# Side-chain substitutions in a minibinder against a helix-turn-helix protein

The surface that the binder covers belongs to a protein containing a helix-turn-helix domain. It is formed by helices and their connecting loops, and presents a mixture of nonpolar, polar and charged side chains. The binder is a 65-residue miniprotein, and each round applies one or two substitutions to the best design so far. All structures and changes in binding described here are computed, and none is measured.

Target sequence: MKKFGEYVKLLREGKRISLRKFCLELEYDPSNWSKIERGMLPPPKSKQFLTRIGEVLGLNEESEEFYYLLDSAAAAHVPAELVENEEFLDILPVFFRASRGDNPTNKELENLINLLKNS

Starting binder: QSKLELLVEFFAEQKDGKFYEIALRILRLLVEEGVDRGTIKKANRLFKKQYPEYSEEFDEIFNQQ

Modelled complex:
Amino acid sequence: MKKFGEYVKLLREGKRISLRKFCLELEYDPSNWSKIERGMLPPPKSKQFLTRIGEVLGLNEESEEFYYLLDSAAAAHVPAELVENEEFLDILPVFFRASRGDNPTNKELENLINLLKNS
Amino acid sequence: QSKLELLVEFFAEQKDGKFYEIALRILRLLVEEGVDRGTIKKANRLFKKQYPEYSEEFDEIFNQQ
């Protein structure tokens, strides 16, 4: 998975949107956004703000590109110790769905708890 | 610190209000699966701290064991 900042930069440049214009649309400081794109600051956590980023990038809210945007932002906030378990990587989409506000099934949560309790 | 405690901490640190539903389901599953009582107690404490409006629901689950 690409890091959030790398992904946003790739999309922004692919649409020929300058950093300055992008930040004007978002009403966000260009210096801090440059740091986000370079991985020097964490991505935003707010779903509302991430949705605005997707809108400026021309992403449909039901698109795979938009879900990838949300997932890459959420991945930056998952504790590294938690993702070191190789078996956990098979259920990592449950974390990304939860981070997007989608409710995982009870079976998915049960599997995750059983995996982690045995590790 | 156990991986299960890290999971609890992750969901207790989310700012989105929808996570209270997931936290309730996690606490219920921790109780049902019979995980160590220390982990269940920590989960109840952290979830109530993050979602104080749902403290009665968390305590109801916690006290049913």

## Round 1: R25V

Within the binder, the R25V change decreases predicted affinity for the target. It replaces a long, positive side chain in helix 2 with a short, branched one. Neither this variant nor the starting design settles into a reliable position on the target, so contacts cannot explain the result. R25 stays.

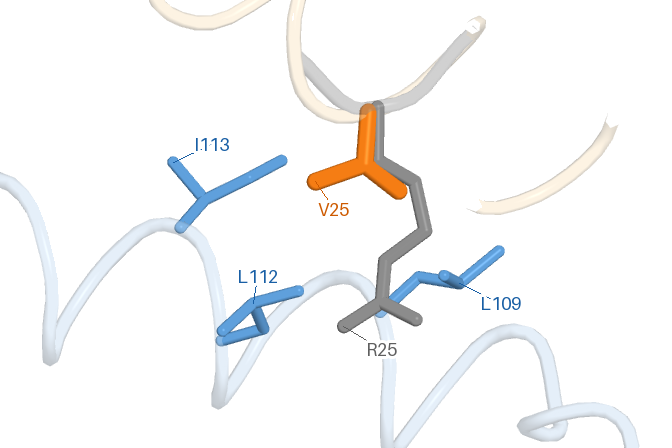
The R25V substitution near target L109, L112 and I113, with the old side chain in gray, the new one in orange and target residues in blue. Throughout, dashed lines are the polar contacts of just the one model drawn; a bond that most other predictions lack is treated as absent in the text.

## Round 2: E13Y

Applied to the starting design, E13Y is predicted to favor binding. The binder now has a credible placement, in which Y13, on helix 1, lies against target H77 and P79. An aromatic ring offers histidine and proline a broad, flat face that glutamate lacks, which may help to anchor the helix. Y13 is carried forward.

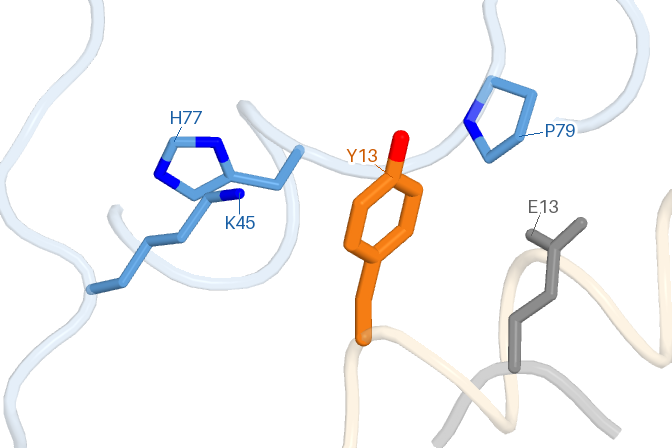
The E13Y substitution with target K45, H77 and P79.

## Round 3: D16L and V35L

D16L with V35L gives a much worse binder in prediction. Both positions lie in binder loops, where D16 grazes target K47 and S99 and V35 rests against target K117. With the leucines, the complex no longer has a dependable arrangement. Removing a negative charge near a lysine could be costly, as could enlarging residue 35, but the two effects cannot be separated. Neither substitution is kept.

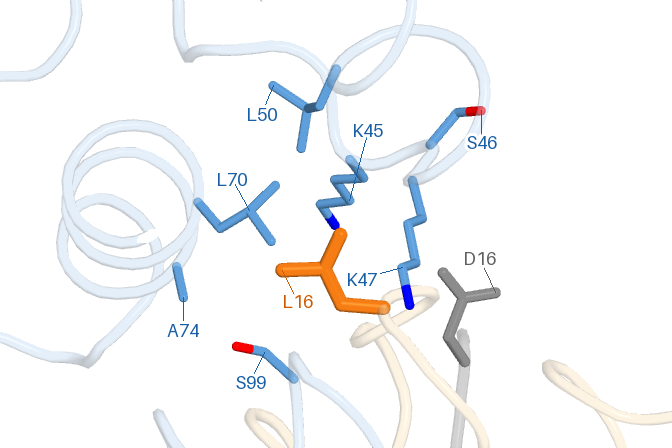
The D16L substitution with target residues including S46, K47 and S99.

## Round 4: I26V

The computed outcome for I26V is a loss of binding. In binder helix 2, I26 packs against target L112 and I113, whereas valine, one carbon smaller, meets target L109 instead. Helix 1 is also affected: binder L7 trades target F88 for L116, while binder E9 and F10 lose target P79 and F96, respectively. The extra reach of isoleucine appears to help seat the binder on this nonpolar patch, and I26 is retained.

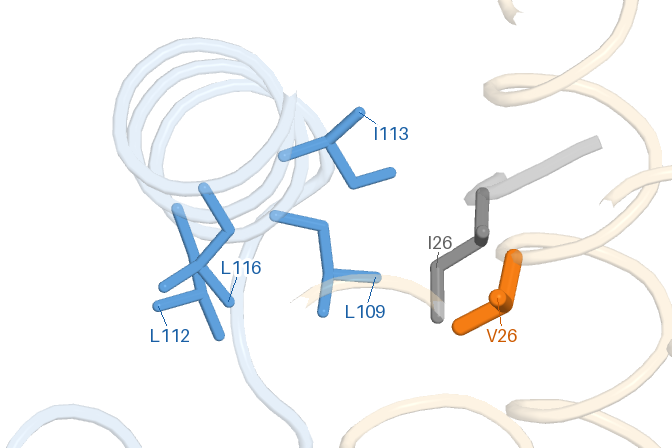
The I26V substitution with target L109, L112, I113 and L116.

## Round 5: I22L

With I22L, predicted binding stays about where it is. Either isomer at this helix 2 position touches target F95 and P104, and the added contact between binder L7 and target L116 brings no evident benefit. The site seems indifferent to where a nonpolar side chain of this size branches. The best design so far keeps I22.

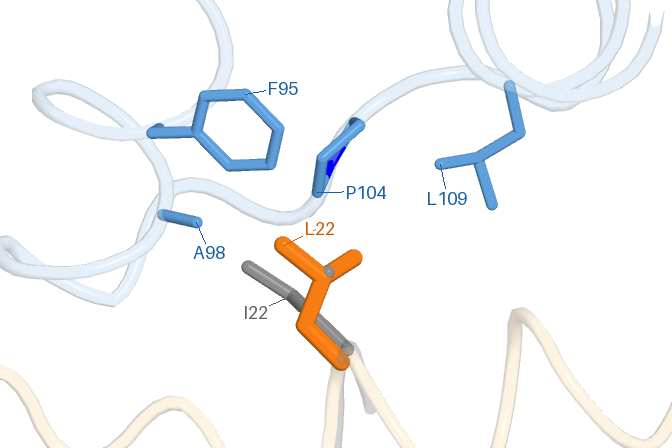
The I22L substitution with target F95, A98, P104 and L109.

## Round 6: K3L

The K3L change increases the binder's predicted affinity. Near the start of helix 1, K3 touches only target S119, whereas leucine lies against target E87, F88, L115 and L116. Binder L6 exchanges target E81 for N85 and F88, binder E9 moves from target P79 to L82, and binder F19 loses target S99. An uncharged side chain probably suits the largely hydrophobic surroundings of position 3 better than lysine does. L3 is adopted.

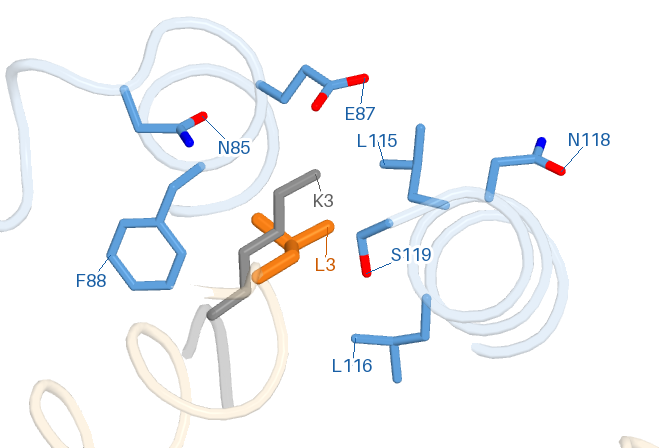
The K3L substitution with target residues including E87, F88, L115, L116 and S119.

## Round 7: Y51F

Applied to the best design so far, Y51F favors binding in the model. This binder loop position makes no persistent contact with the target, with or without its hydroxyl group. A hydrogen bond appears elsewhere, between binder D16 and target S99, but the contacts do not show how the substitution produces the gain. F51 is carried forward.

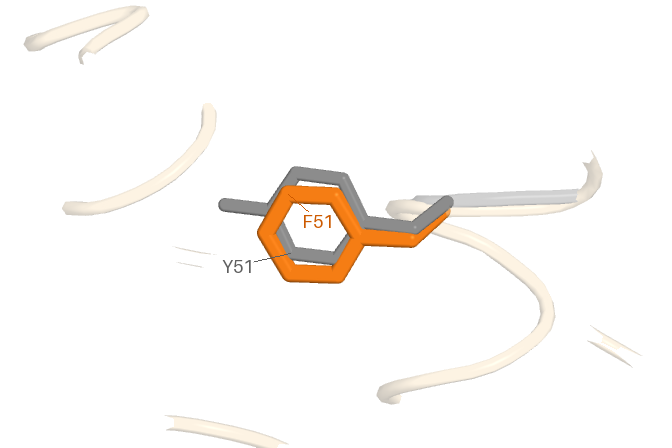
The Y51F substitution, with no target residue near enough to be drawn.

## Round 8: L6F

L6F makes for a far worse predicted binder. In helix 1, L6 sits against target L82, N85 and F88. Phenylalanine keeps L82 and F88 and reaches target V78, P79 and L92, but the binder shifts on the surface. Binder L3 and L7 move onto target L112 while losing E87 and F88, respectively, and binder E9 leaves target L82. The ring is probably too bulky to fit without displacing the helix, so its wider contacts do not amount to a better fit. L6 stays.

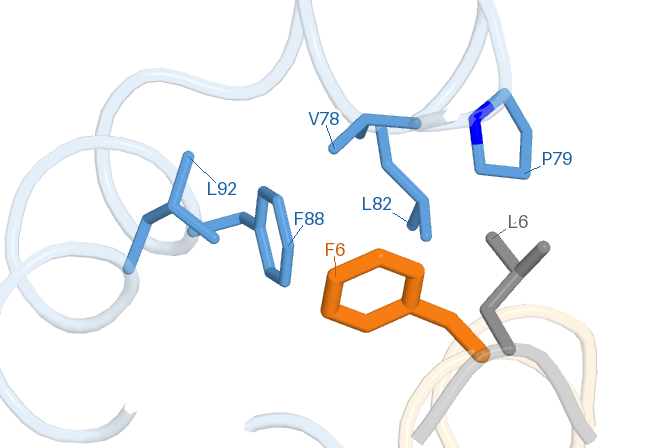
The L6F substitution with target V78, P79, L82, F88 and L92.

## Round 9: L29K and K42L

The prediction for L29K together with K42L is a gain in binding. In binder helix 2, L29 packs against target L109 and I113. Lysine retains the I113 contact and forms a salt bridge with target E110, while an unfavorable approach between binder E33 and that same glutamate disappears. Position 42, in helix 3, has no lasting target contact in either form. Better charge pairing is a plausible explanation, although neither substitution is tested alone. Both are kept.

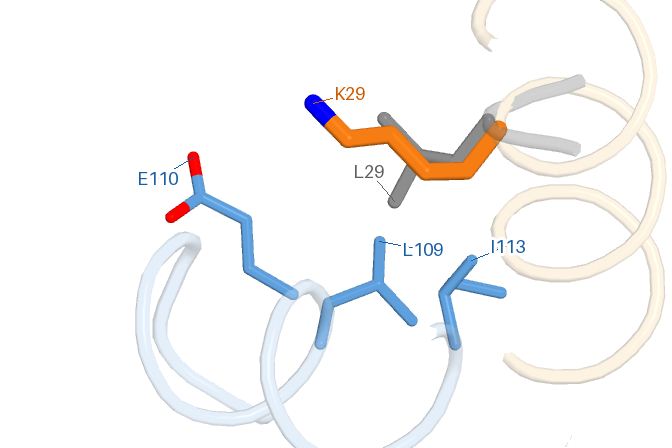
The L29K substitution with target L109, E110 and I113.

## Round 10: L3A and F10M

With L3A and F10M, predicted binding goes up. Alanine at binder position 3 keeps target F88 and L115 but gives up E87 and S119. Further along helix 1, methionine preserves the contacts of F10 with target V78 and F95, and exchanges F88, L92 and F96 for P79 and L82.

The binder shifts, bringing its L6 onto target I91, its L7 onto target L112 and its Y13 onto target K45. In return, L6 leaves target N85, and L7 leaves target F88 and F95. A smaller residue at 3 and a more flexible one at 10 may let the helix settle more comfortably. The pair is carried forward, and the credit belongs to it jointly.

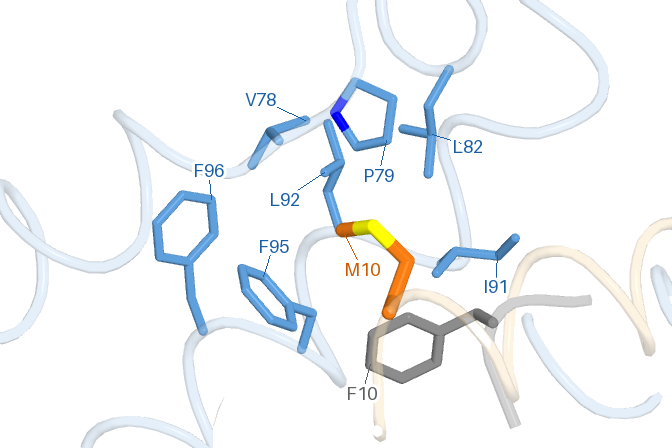
The F10M substitution with target residues including V78, P79, L82 and F95.

## Round 11: E33D

The E33D change leaves predicted affinity essentially unaltered. In binder helix 2, E33 forms a salt bridge with target K117, whereas the shorter aspartate merely brushes target I113. The bridge therefore seems to contribute little, perhaps because water competes for both charges. E33 remains.

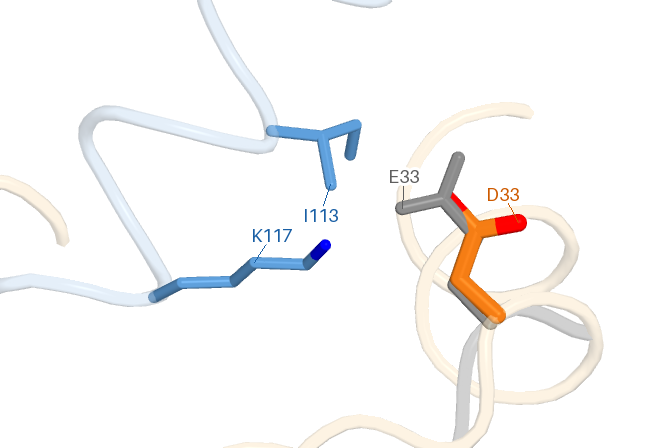
The E33D substitution with target I113 and K117.

## Round 12: L6R and Q14H

Applied together, L6R and Q14H strongly disfavor binding in the model. Arginine at binder position 6 keeps target L82 and F88 and forms a salt bridge with target E81, but loses the contact of leucine with target I91. In the loop after helix 1, binder Q14 hydrogen-bonds to the backbone of target K45 and packs against K47. Histidine touches target K45 and S99 without that bond, and binder D16 stops packing against target S46. The new salt bridge evidently cannot compensate, although the cost could arise at either position. Both substitutions are discarded.

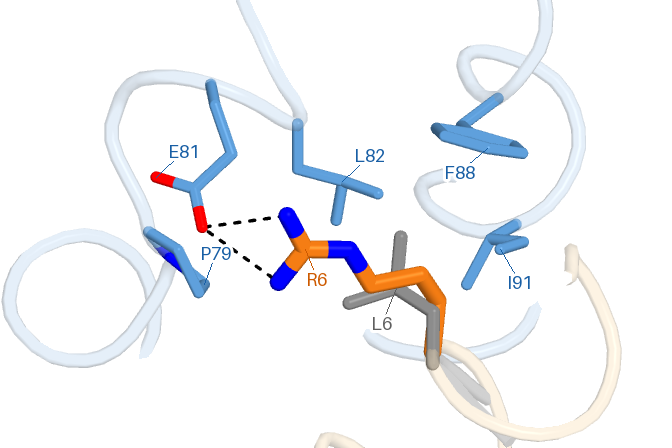
The L6R substitution with target P79, E81, L82, F88 and I91.

## Round 13: L6F and R25S

L6F with R25S yields a much poorer binder by prediction. Binder L6 rests on target L82, F88 and I91, while R25 only skims target N103, P104 and L109. The variant cannot be placed on the target with confidence. Since L6F alone is strongly unfavorable in round 8, the ring is a likely contributor, but the effect of the serine is unresolved. L6 and R25 stay.

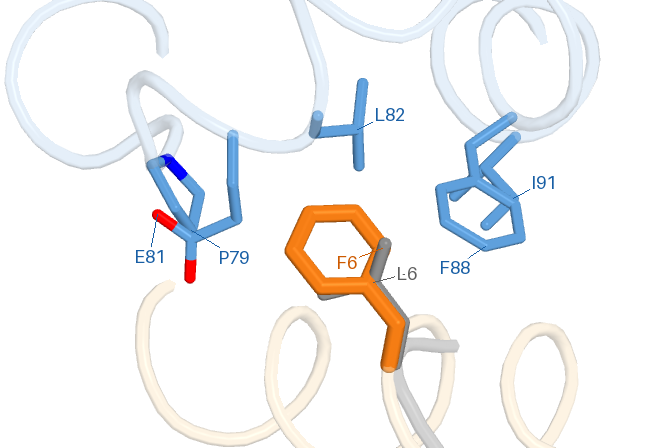
The L6F substitution, overlaid on the earlier complex, with target P79, E81, L82, F88 and I91.

## Round 14: L7A and V35F

The computed result for L7A with V35F is a large loss of binding. Binder L7 packs against target I91 and L112 from helix 1, and binder V35 against target K117. After substitution, no well-defined complex is predicted. Alanine may leave a hydrophobic gap and phenylalanine may crowd the loop. Position 35 is also enlarged in round 3, but never on its own, so its role remains uncertain. The pair is not kept.

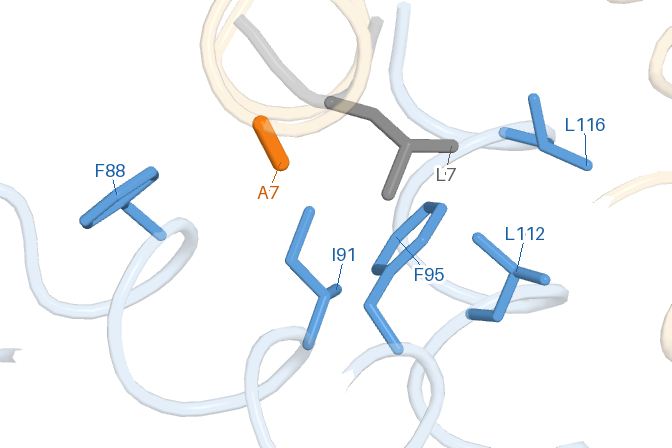
The L7A substitution with target F88, I91, F95, L112 and L116.

## Round 15: M10F and Y13A

With M10F and Y13A, predicted binding falls sharply. Binder Y13 packs against target K45, A74, H77 and F95 and hydrogen-bonds to the A74 backbone, whereas alanine makes only glancing contact with target H77 and P79. Phenylalanine at position 10 regains target L92 and F96 but loses P79.

The binder shifts, and its A3 acquires contacts with target L116 and S119. However, its L6 leaves target I91, its L7 trades target L112 for F95, and its Q14 loses the bond to the target K45 backbone. Removing the tyrosine is probably costly, though the reversion at 10 may contribute. M10 and Y13 are retained.

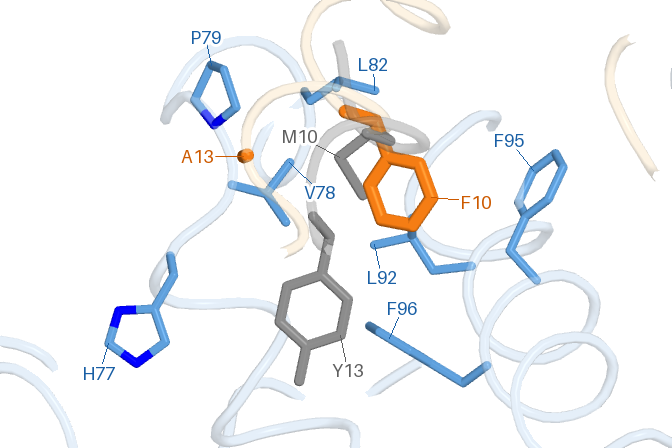
The M10F and Y13A substitutions with target residues including H77, V78, P79, L82 and F95.

## Round 16: F11T and L30S

Within the binder, F11T and L30S greatly decrease predicted affinity. F11, in helix 1, has only marginal contact with target V94, while L30, in helix 2, packs against target I113. The variant has no trustworthy placement. Both substitutions replace a large hydrophobic side chain with a small polar one, which could weaken the interface or the binder's own fold. Their shares are unknown, and neither is adopted.

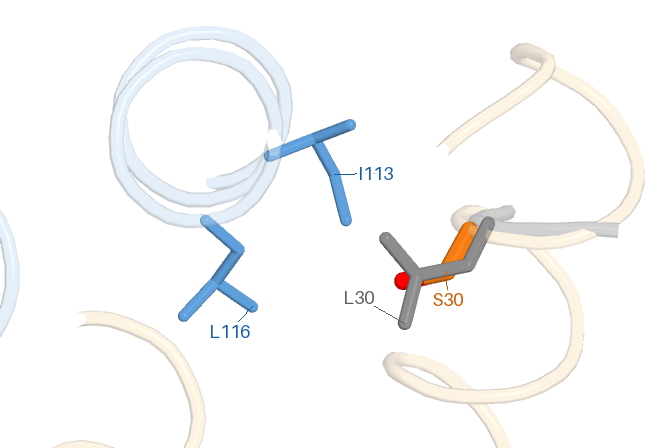
The L30S substitution, overlaid on the earlier complex, with target I113 and L116.

## Round 17: Y13F

Applied to the best design so far, Y13F is expected to disfavor binding. The ring still packs against target H77 and F95, but the hydrogen bond to the target A74 backbone is lost, along with packing against K45 and A74. Binder M10 gains target I91 without making up the difference. Because only the hydroxyl group is removed, this round suggests that tyrosine supplies a useful polar contact as well as an aromatic surface. Y13 stays.

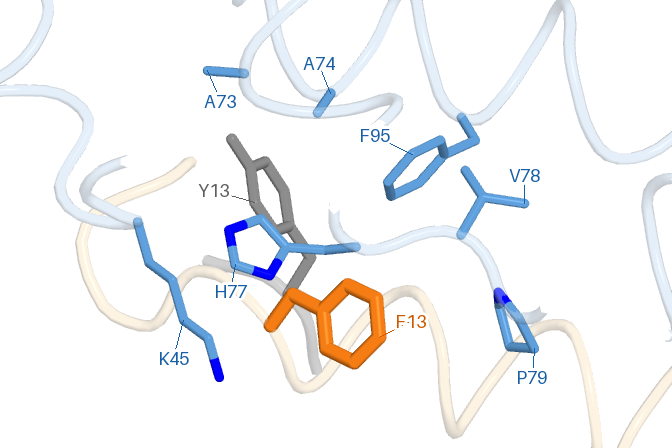
The Y13F substitution with target residues including K45, A74, H77 and F95.

## Round 18: D16S and I22Y

D16S with I22Y gives a far worse binder in prediction. Binder D16 packs against target S46 and K47 and hydrogen-bonds to S46 and to the backbone of K47 and Q48. Serine retains only a faint contact with K47, and binder Q14 loses its packing against that lysine.

Tyrosine at position 22 keeps target P104, spreads across V94, R97, A98 and N103, and hydrogen-bonds to the backbone of target D102. Binder F11, K18 and R25 also gain contacts. The lost network around D16 may outweigh these additions, or the larger ring may fit poorly. Neither substitution is kept.

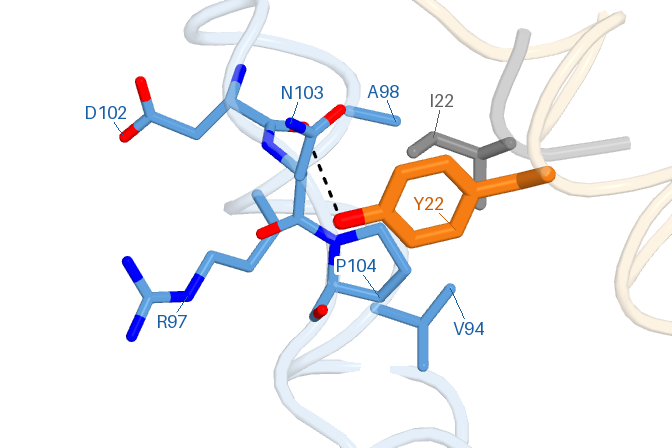
The I22Y substitution with target V94, R97, A98, D102, N103 and P104.

## The resulting design

The best design overall comes from round 10 and differs from the start by K3A, F10M, E13Y, L29K, K42L and Y51F. It has a confidently modelled interface and is predicted to bind far better than the starting design.

Final binder: QSALELLVEMFAYQKDGKFYEIALRILRKLVEEGVDRGTIKLANRLFKKQFPEYSEEFDEIFNQQ

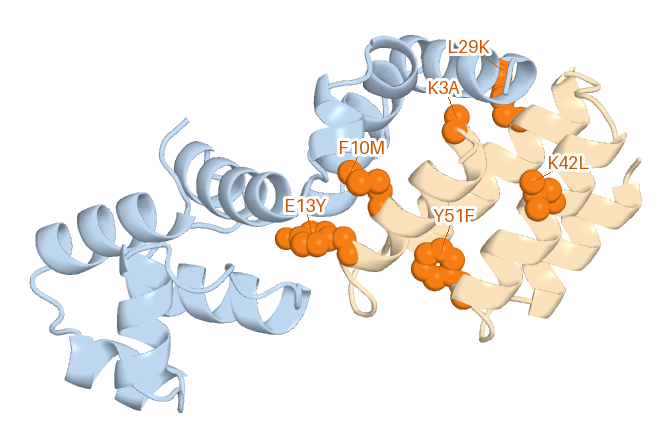
The final complex, with the target in pale blue, the binder in pale orange and side chains that differ from the start as orange spheres.

## What this target wants from a binder

The predictions favor a nonpolar face on binder helix 1. A3, L4, L6, L7 and M10 together cover target V78, P79, L82, F88, I91, F95, L112, L115 and L116. Leucine is preferred to phenylalanine at 6 and to lysine at 3, and alanine at 3 paired with methionine at 10 does better still. At position 13, the models favor tyrosine, whose ring meets target H77 and F95 and whose hydroxyl can reach the A74 backbone.

The following binder loop makes polar contacts, with Q14 and D16 hydrogen-bonding to target residues 45 to 48, although substitutions here are tested only in pairs. On helix 2, binder F19, I22, I26 and L30 provide nonpolar packing against target F95, P104, L112 and I113. Position 22 accepts leucine, whereas 26 prefers isoleucine to valine. Lysine at 29, near target E110, is favored in combination with L42, but its salt bridge is not a firm feature of the final model. The salt bridge from binder E33 appears dispensable.

The predictions argue against an aromatic ring at binder position 6, a shorter side chain at 26 and removal of the hydroxyl at 13. With less certainty, they also discourage shrinking L7 or L30, replacing Q14 or D16, and enlarging V35. Added contacts or a new salt bridge do not by themselves improve predicted binding when the existing packing and backbone hydrogen bonds are disturbed.